Side-chain replacements in a minibinder against a Limosilactobacillus reuteri DUF3991 protein

A binder at this site had to cover leucine, valine and phenylalanine side chains while accommodating the amides and charged groups beside them. The site, mostly helical, belonged to a DUF3991 domain-containing protein from Limosilactobacillus reuteri.

Target sequence: RQPTHASFDYLTKTRKLSPKLIQEMYKAGLLRELRNGDAFFVWYDHQHKEVGGDEQGTSINHQKFGKRGTRKKVAWGAKKHFGFHFSVNFGNQPERLYVFESPIGALSFAQMHAKEYHGKQRFLSLNGSGSKVETITKFIGEFGVPKELHLGLDTDLGGFNGVLKAKQQVDWLKSLNIPALNDMKLVIDQPDHKYKDWNEQLQKNQDKSLHQQS

Starting minibinder, 73 residues: MKKISEEELRDYLKDKLNEEFIDAIIAFFYGDKKEAIKRSREIAVYLFGNDEKNIKRYVERIKYPVEELKKKL

Here is the predicted structure of the unmutated complex.
Amino acid sequence: RQPTHASFDYLTKTRKLSPKLIQEMYKAGLLRELRNGDAFFVWYDHQHKEVGGDEQGTSINHQKFGKRGTRKKVAWGAKKHFGFHFSVNFGNQPERLYVFESPIGALSFAQMHAKEYHGKQRFLSLNGSGSKVETITKFIGEFGVPKELHLGLDTDLGGFNGVLKAKQQVDWLKSLNIPALNDMKLVIDQPDHKYKDWNEQLQKNQDKSLHQQS
Amino acid sequence: MKKISEEELRDYLKDKLNEEFIDAIIAFFYGDKKEAIKRSREIAVYLFGNDEKNIKRYVERIKYPVEELKKKL
């Protein structure tokens, strides 16, 4: 029997992520398919040990899951204050850390914008709203202080609240008088205000490209 | 649309959101334009300092999730 491709089809066809990007995530061990066909976005610590993951349903059921239409869950036993993350390294330019509420949001932003910056880039999903801002602190402590911290949270109330909480957390970090933290710039990179998240914006851009093809 | 009182909405939000953000949400929810701009601008100045372009964008952007909240309640 052939393996299922449910996670690949969902991510590339339903969520409009690049097949090449998704294949790279599988090859890197950052993504796998669970037995039920769900996507599993793998969390690694700084020693590259698996410490958790995000389970992303790939069967649409609006009656069961509402407007979102799919199951979403942090894996049982996932370690506190970790999340899905990956890196893009194009050179020796200043390092940026981008923060999102979901792996699909992070991948969507990277697909649209990673090529626009030639330095080291790190992408982190908080697996939820800004109530998870301690994950940012832990990540910076374990992976290093970026020159720029970009908040790409969703544009719902949780996302706006999360931006405020993240700014408060950054202010607390800067009160520690560590030079690298003092130099860190906070940038707010939420999607266009009419889109809930970066994936909705990605999908809109895909529709625009199709209408402009000749 | 159900008429939820300001006290009821504040109680609903107080365990979910920061108090400063709640004040802005309530002002937008009940159409108090002057208070809504004041409160969201205070938050935006905290976030963006003297970057007036981003302050204006922030104040304008908050109204959309408040409209979603109105549909929910």
């Amino acid at each position: 029997r052939q393996p299922t491709h449910a996670s690949f089809d969902y991510l590339t066809k339903t969520r409009k992520l690049s097949p090449k990007l998704i294949q790279e995530m599988y090859k890197a061990g950052l993504l796998r398919e669970l037995r039920n066909g769900d996507a599993f976005f793998v969390w690694y610590d700084h020693q590259h040990k698996e410490v958790g993951g995000d389970e992303q349903g790939t069967s649409i059921n609006h009656q069961k899951f509402g407007k979102r239409g799919t199951r979403k869950k942090v894996a049982w036993g996932a370690k506190k204050h970790f999340g899905f993350h990956f890196s893009v390294n194009f050179g020796n330019q200043p390092e940026r850390l981008y923060v999102f509420e979901s792996p699909i949001g992070a991948l969507s932003f990277a697909q649209m914008h990673a090529k626009e910056y030639h330095g080291k880039q790190r992408f982190l999903s908080l697996n939820g709203s800004g109530s998870k801002v301690e994950t940012i602190t832990k990540f910076i402590g374990e992976f290093g202080v970026p020159k720029e911290l970009h908040l790409g949270l969703d544009t719902d109330l949780g996302g706006f609240n999360g931006v405020l909480k993240a700014k408060q957390q950054v202010d607390w970090l800067k009160s520690l008088n560590i030079p690298a933290l003092n130099d860190m710039k906070l940038v707010i990179d939420q999607p266009d205000h009419k889109y809930k998240d970066w994936n909705e914006q990605l999908q809109k851009n895909q529709d625009k490209s199709l209408h402009q093809q000749s | 649309m159900k008429k939820i009182s300001e006290e009821e909405l504040r109680d609903y939000l107080k365990d979910k959101l920061n108090e400063e953000f709640i004040d802005a949400i309530i002002a937008f929810f009940y159409g108090d334009k002057k208070e809504a701009i004041k409160r969201s601008r205070e938050i935006a100045v905290y976030l963006f300092g003297n970057d007036e372009k981003n302050i204006k964008r922030y104040v304008e952007r908050i109204k959309y999730p408040v409209e979603e909240l109105k549909k929910k309640l």

All structures and binding effects here were model predictions, and experiments might disagree.

Target Leu157, Phe160, Val163 and Leu164 formed the nonpolar surface, together with Ile188 from a strand. Its polar neighbours included Asn161, Lys167, Gln168 and Asp171 in the helical stretch, and Thr155, Asp156 and His193 in loops. Each round made replacements in the parent, meaning the best binder design up to that point, and was judged against it.

1. R61K changed an arginine in binder helix 4 that lay against target Phe160 and His193. With lysine introduced, binding was predicted to stay about the same, and the parent was kept. Lys61 met the same target residues, although binder Tyr64 lost contact with His193. One long, positive side chain apparently could stand in for another here.

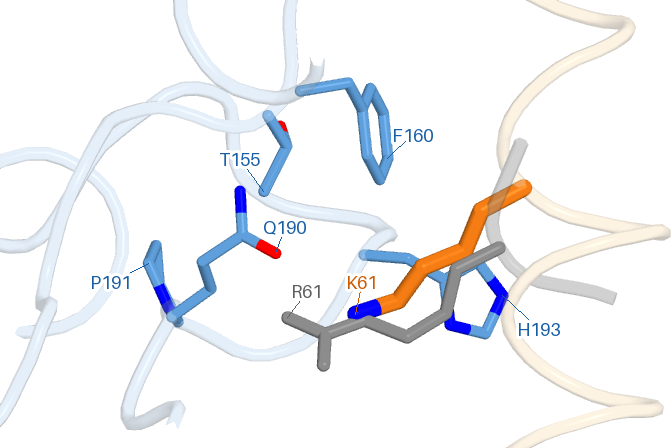
R61K, with the old side chain in gray, the new one in orange, and target residues including Thr155, Phe160 and His193 in blue. In every panel, a dashed line is a polar contact in that particular model; a bond that most other predictions lack is treated as absent in the text.

2. N18L/F21L altered a binder loop and helix 2. Asn18 had touched target Leu164 and hydrogen-bonded to Gln168 and, through its backbone, to Asn161; Phe21 had covered target Leu157, Phe160 and Asn161. Due to this pair, the modelled interaction was severely undermined, and both replacements were dropped. The variant could not be placed reliably on the target. Leucine offers neither an amide's hydrogen bonds nor a ring's broad face, and either loss could have been responsible.

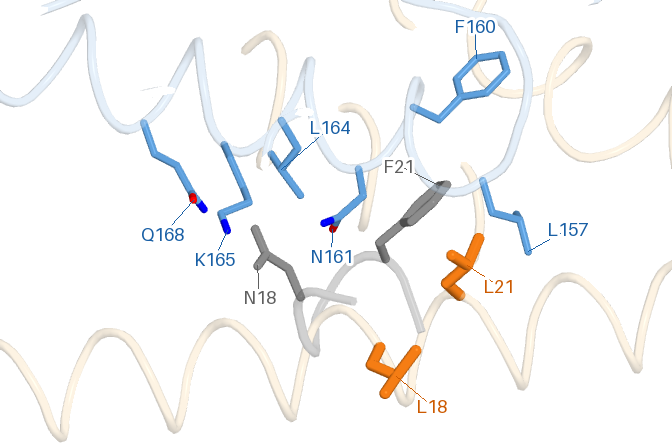
N18L/F21L laid onto the parent's pose, near target Leu157, Phe160, Asn161, Leu164 and Gln168.

3. L47A/I62V shortened two binder side chains. Leu47 in helix 3 had nestled against target Val163, Lys167 and Ile188, while Ile62 in helix 4 only grazed target Phe160. The variant was predicted to bind less strongly and was set aside. Its position on the target was uncertain. Removing nonpolar bulk plausibly loosened the packing, though the two effects could not be separated.

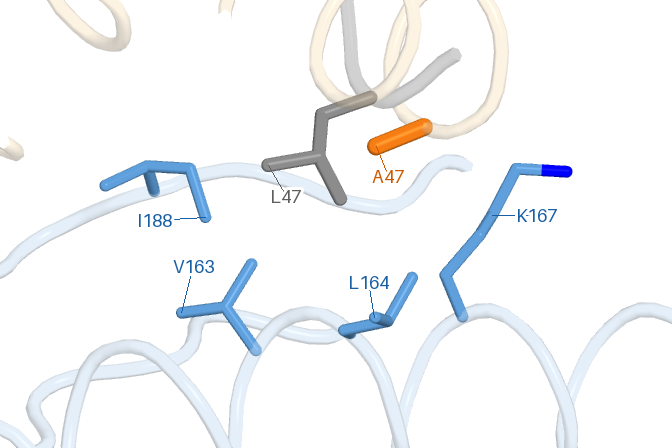
L47A beside target Val163, Leu164, Lys167 and Ile188.

4. Y46Q/P65R changed binder helices 3 and 4. Tyr46 had stretched along target Leu164, Lys167, Gln168 and Asp171, hydrogen-bonding to the last, and Pro65 had rested on target Asp156, Leu157 and Phe160. The pair appeared inconsequential for predicted binding, so the parent stayed. Gln46 made only a hydrogen bond to target Gln168. Arg65 kept proline's partners and also reached target Thr155, hydrogen-bonding to its side chain and backbone. A gain at position 65 may have offset a loss at 46.

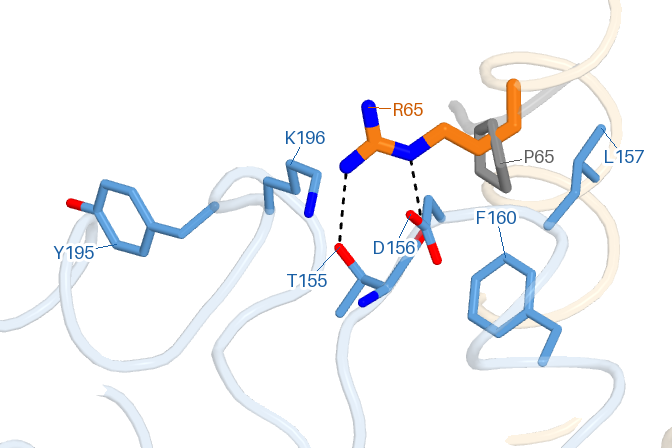
P65R with target residues including Thr155, Asp156, Leu157 and Phe160.

5. P65L replaced only the binder proline facing target Asp156, Leu157 and Phe160. It was computed to be highly favorable for binding, and the variant became the parent. Leu65 touched the same residues, while binder Arg61 gained hydrogen bonds to the side chain and backbone of target Thr155 and to the backbone of His193. Binder Tyr64 and Leu69 lost their packing against target His193 and Leu157, respectively. Leucine probably suited the nonpolar patch, and restoring the backbone NH that proline lacks may have steadied helix 4.

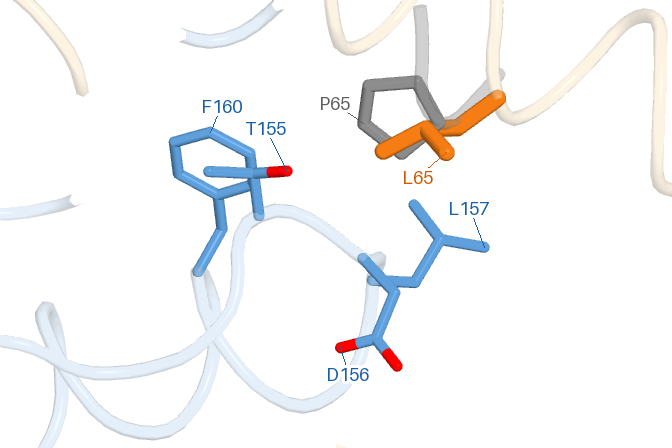
P65L facing target Thr155, Asp156, Leu157 and Phe160.

6. Y46R/R61L exchanged the binder tyrosine lying along target Leu164, Lys167, Gln168 and Asp171, and the arginine now engaging target Thr155, Phe160 and His193. With both introduced, binding was expected to weaken sharply, and neither was retained. No dependable bound arrangement emerged. Leu61 could not have kept arginine's hydrogen bonds, and Arg46 may have been repelled by target Lys167, but neither was tried alone.

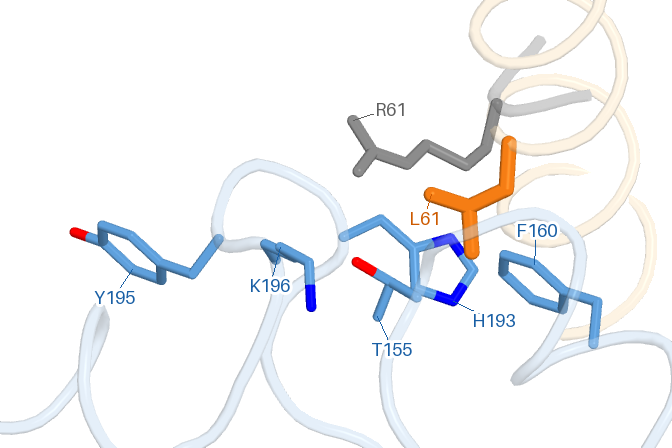
R61L laid onto the parent's pose, with target residues including Thr155, Phe160 and His193.

7. Y46I again removed the binder ring that spanned target Leu164, Lys167 and Gln168, along with its hydrogen bond to Asp171. This replacement greatly undermined the predicted interaction, and the parent stood. The new contacts were too uncertain to read. Short, beta-branched isoleucine probably lacked the reach and polarity for this edge of the site. Glutamine, tolerated alongside P65R, had at least been able to form a hydrogen bond.

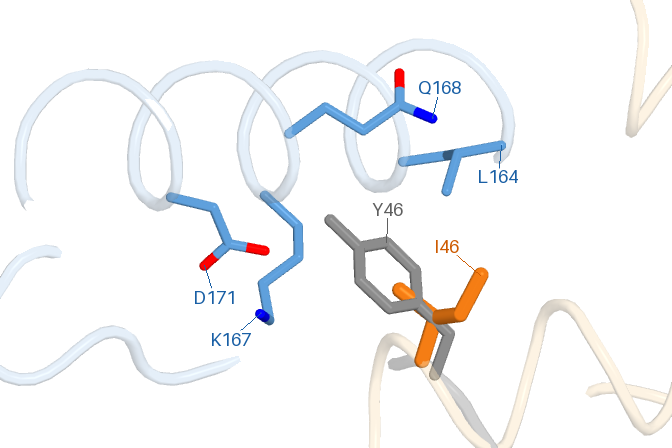
Y46I next to target Leu164, Lys167, Gln168 and Asp171.

8. L47F enlarged the binder leucine seated among target Val163, Leu164, Lys167 and Ile188. The variant was predicted to bind far less strongly and was discarded. Modelling did not settle on a trustworthy complex. Since phenylalanine is also hydrophobic, shape was the likelier problem: a rigid ring may not have fitted the space that leucine filled.

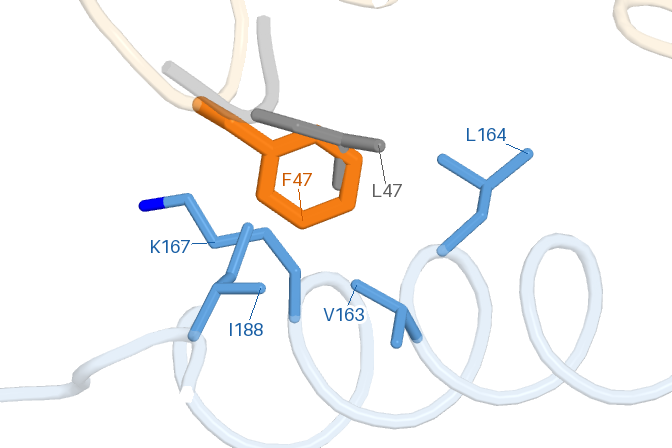
L47F among target Val163, Leu164, Lys167 and Ile188.

9. I62T/L69D put polar groups into binder helix 4, where Ile62 now leaned on target Phe160 and Leu69 only brushed target Leu157. The pair appeared very detrimental to computed binding and was not carried forward. The binder's placement was unresolved. A hydroxyl or a charge beside the nonpolar patch could have been costly to bury, or could have disturbed the binder's own core.

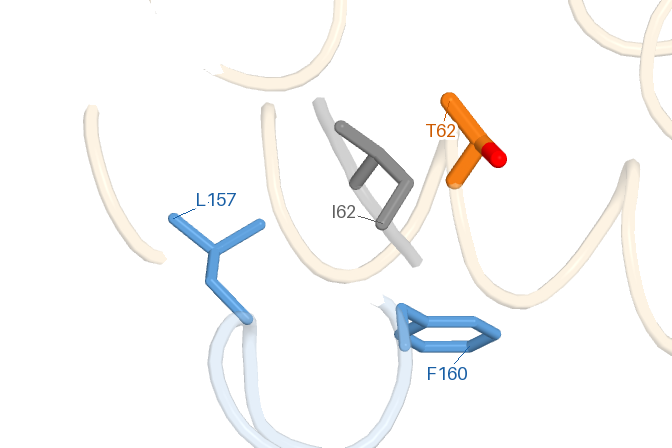
I62T near target Leu157 and Phe160.

10. R61K was tried on the parent carrying Leu65. Here binder Arg61 lay against target Phe160 and His193 and hydrogen-bonded to Thr155 and the His193 backbone. The replacement was favorable for predicted binding and passed into the new parent. Lys61 kept the bond to His193 and contacted all three target residues, but made no hydrogen bonds to Thr155. The contacts did not readily explain the gain. The contrast with round 1 suggested that P65L had changed which side chain fitted best a helical turn away.

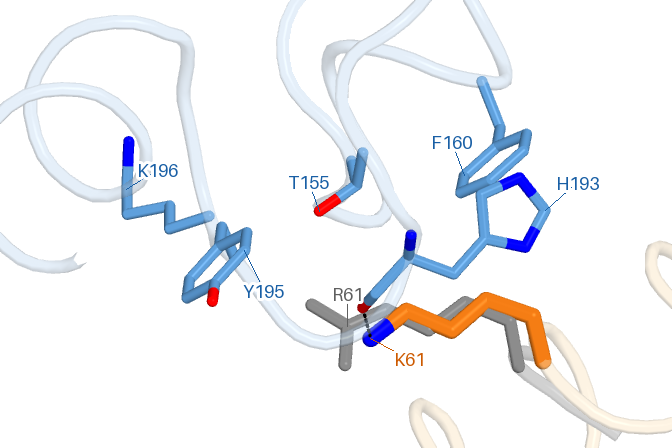
R61K beside target Thr155, Phe160, His193, Tyr195 and Lys196.

11. K70R changed a lysine near the end of binder helix 4 that had no persistent contact with the target. With arginine introduced, binding was predicted to weaken, so lysine stayed. Arg70 made no lasting contact either, leaving the decline unexplained by the interface.

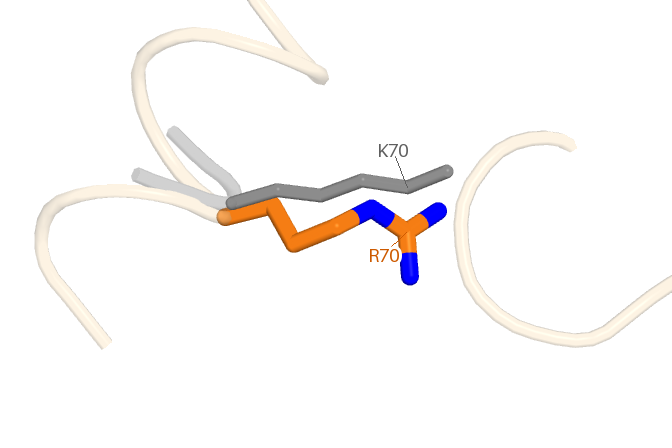
K70R, with no target residue near enough to be drawn.

12. L17M/F48Y changed a binder loop leucine touching target Asn161 and a helix 3 phenylalanine touching target Ile188. Due to the pair, the modelled interaction was reinforced, and this variant became the parent. Met17 reached target Leu157 as well as Asn161, recovering a contact that leucine had made in the starting design, while Tyr48 remained on Ile188. Methionine's flexible reach may have helped, as might tyrosine's added hydroxyl, but neither could be credited individually.

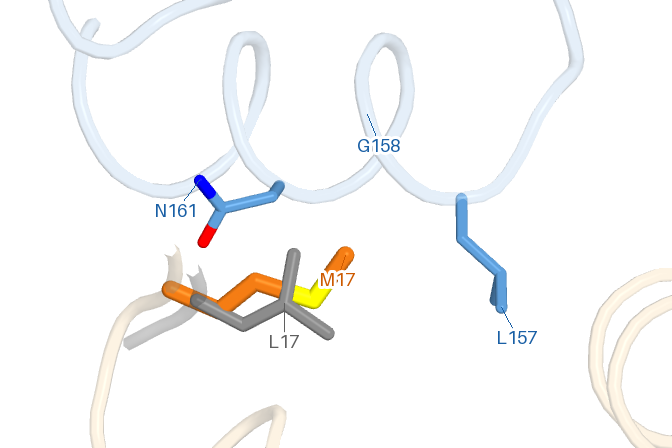
L17M alongside target Leu157, Gly158 and Asn161.

13. I43Y/L47Q altered neighbouring turns of binder helix 3. Ile43 had touched target Leu164, and Leu47 had contacted target Val163, Leu164, Lys167 and Ile188. The variant was expected to bind much less strongly, and the parent was retained. No convincing binding geometry was found. Tyrosine may have crowded Leu164, or glutamine may have put an unpartnered amide against a nonpolar surface.

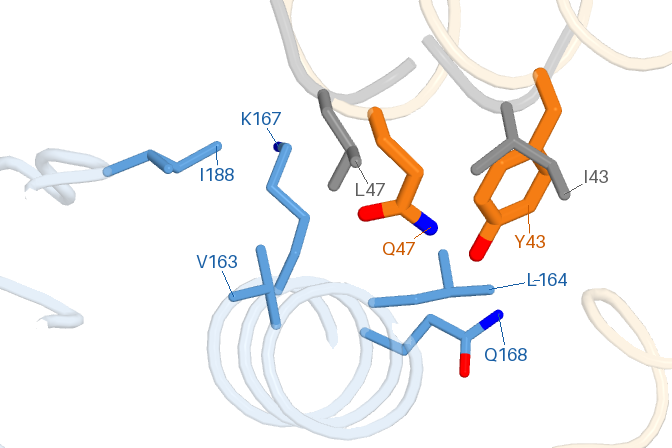
I43Y/L47Q laid onto the parent's pose, with target Val163, Leu164, Lys167, Gln168 and Ile188.

14. E20D shortened a glutamate in binder helix 2 that scarcely reached target Gln168. It appeared to make little difference to predicted binding and was not adopted. Asp20 had no consistent target partner, suggesting that the original glancing contact had contributed little.

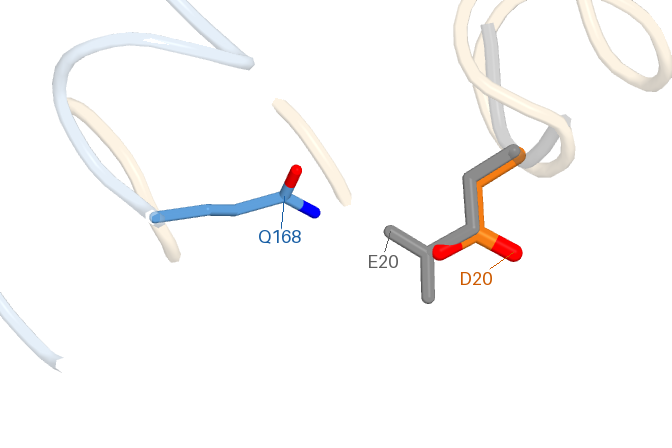
E20D with target Gln168.

15. I25Y replaced the binder helix 2 isoleucine resting on target Leu157. It was computed to be strongly unfavorable for binding, and the parent was unchanged. Tyr25 only skimmed Leu157, and binder Phe21 lost contact with target Asn161. The larger ring probably could not sit where isoleucine had, and so disturbed the packing nearby.

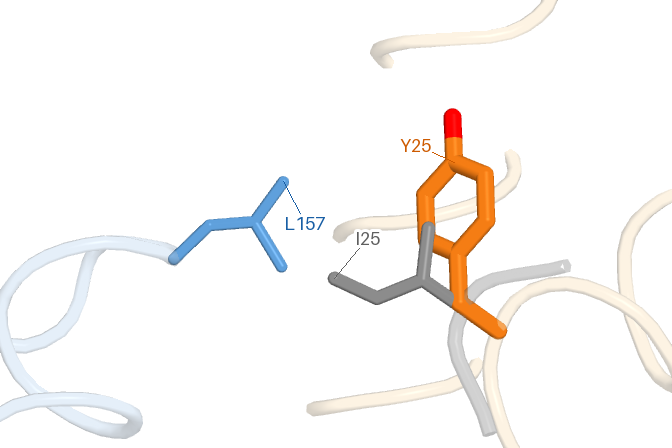
I25Y beside target Leu157.

The best design overall came from round 12 and carried L17M/F48Y/R61K/P65L. It was predicted to bind far better than the starting design, with a confidently modelled interface.

Final sequence: MKKISEEELRDYLKDKMNEEFIDAIIAFFYGDKKEAIKRSREIAVYLYGNDEKNIKRYVEKIKYLVEELKKKL

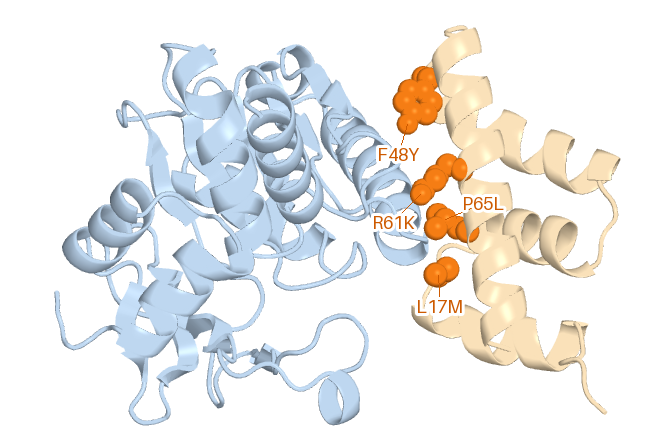
The whole final complex, with the target in pale blue, the binder in pale orange and the L17M/F48Y/R61K/P65L side chains as orange spheres.

The predictions favored close-fitting nonpolar cover for target Leu157 and Phe160, supplied by binder Met17, Phe21, Ile25, Tyr58, Ile62 and Leu65. Leucine in place of proline at 65 gave the clearest gain. Binder Ile43, Leu47 and an aromatic residue at 48 covered the adjoining surface of target Val163, Leu164 and Ile188. Every variant that replaced Leu47 fared worse, although only L47F isolated that position.

Around the rim, the models favored side chains that could both pack and hydrogen-bond: binder Asn18 toward target Asn161, Leu164 and Gln168, binder Tyr46 toward target Asp171, and binder Arg57 and Lys61 toward target His193. Lysine surpassed arginine at 61 only once Leu65 was present, and the roles of Arg57 and Tyr58 rested on modelled contacts alone.

The predictions argued against aromatic rings at binder positions 25 and 47, isoleucine at 46 and, for no evident reason, arginine at 70. Paired replacements warned, less specifically, against shrinking the nonpolar contacts, making them polar, or trading the rim's hydrogen-bonding side chains for leucine.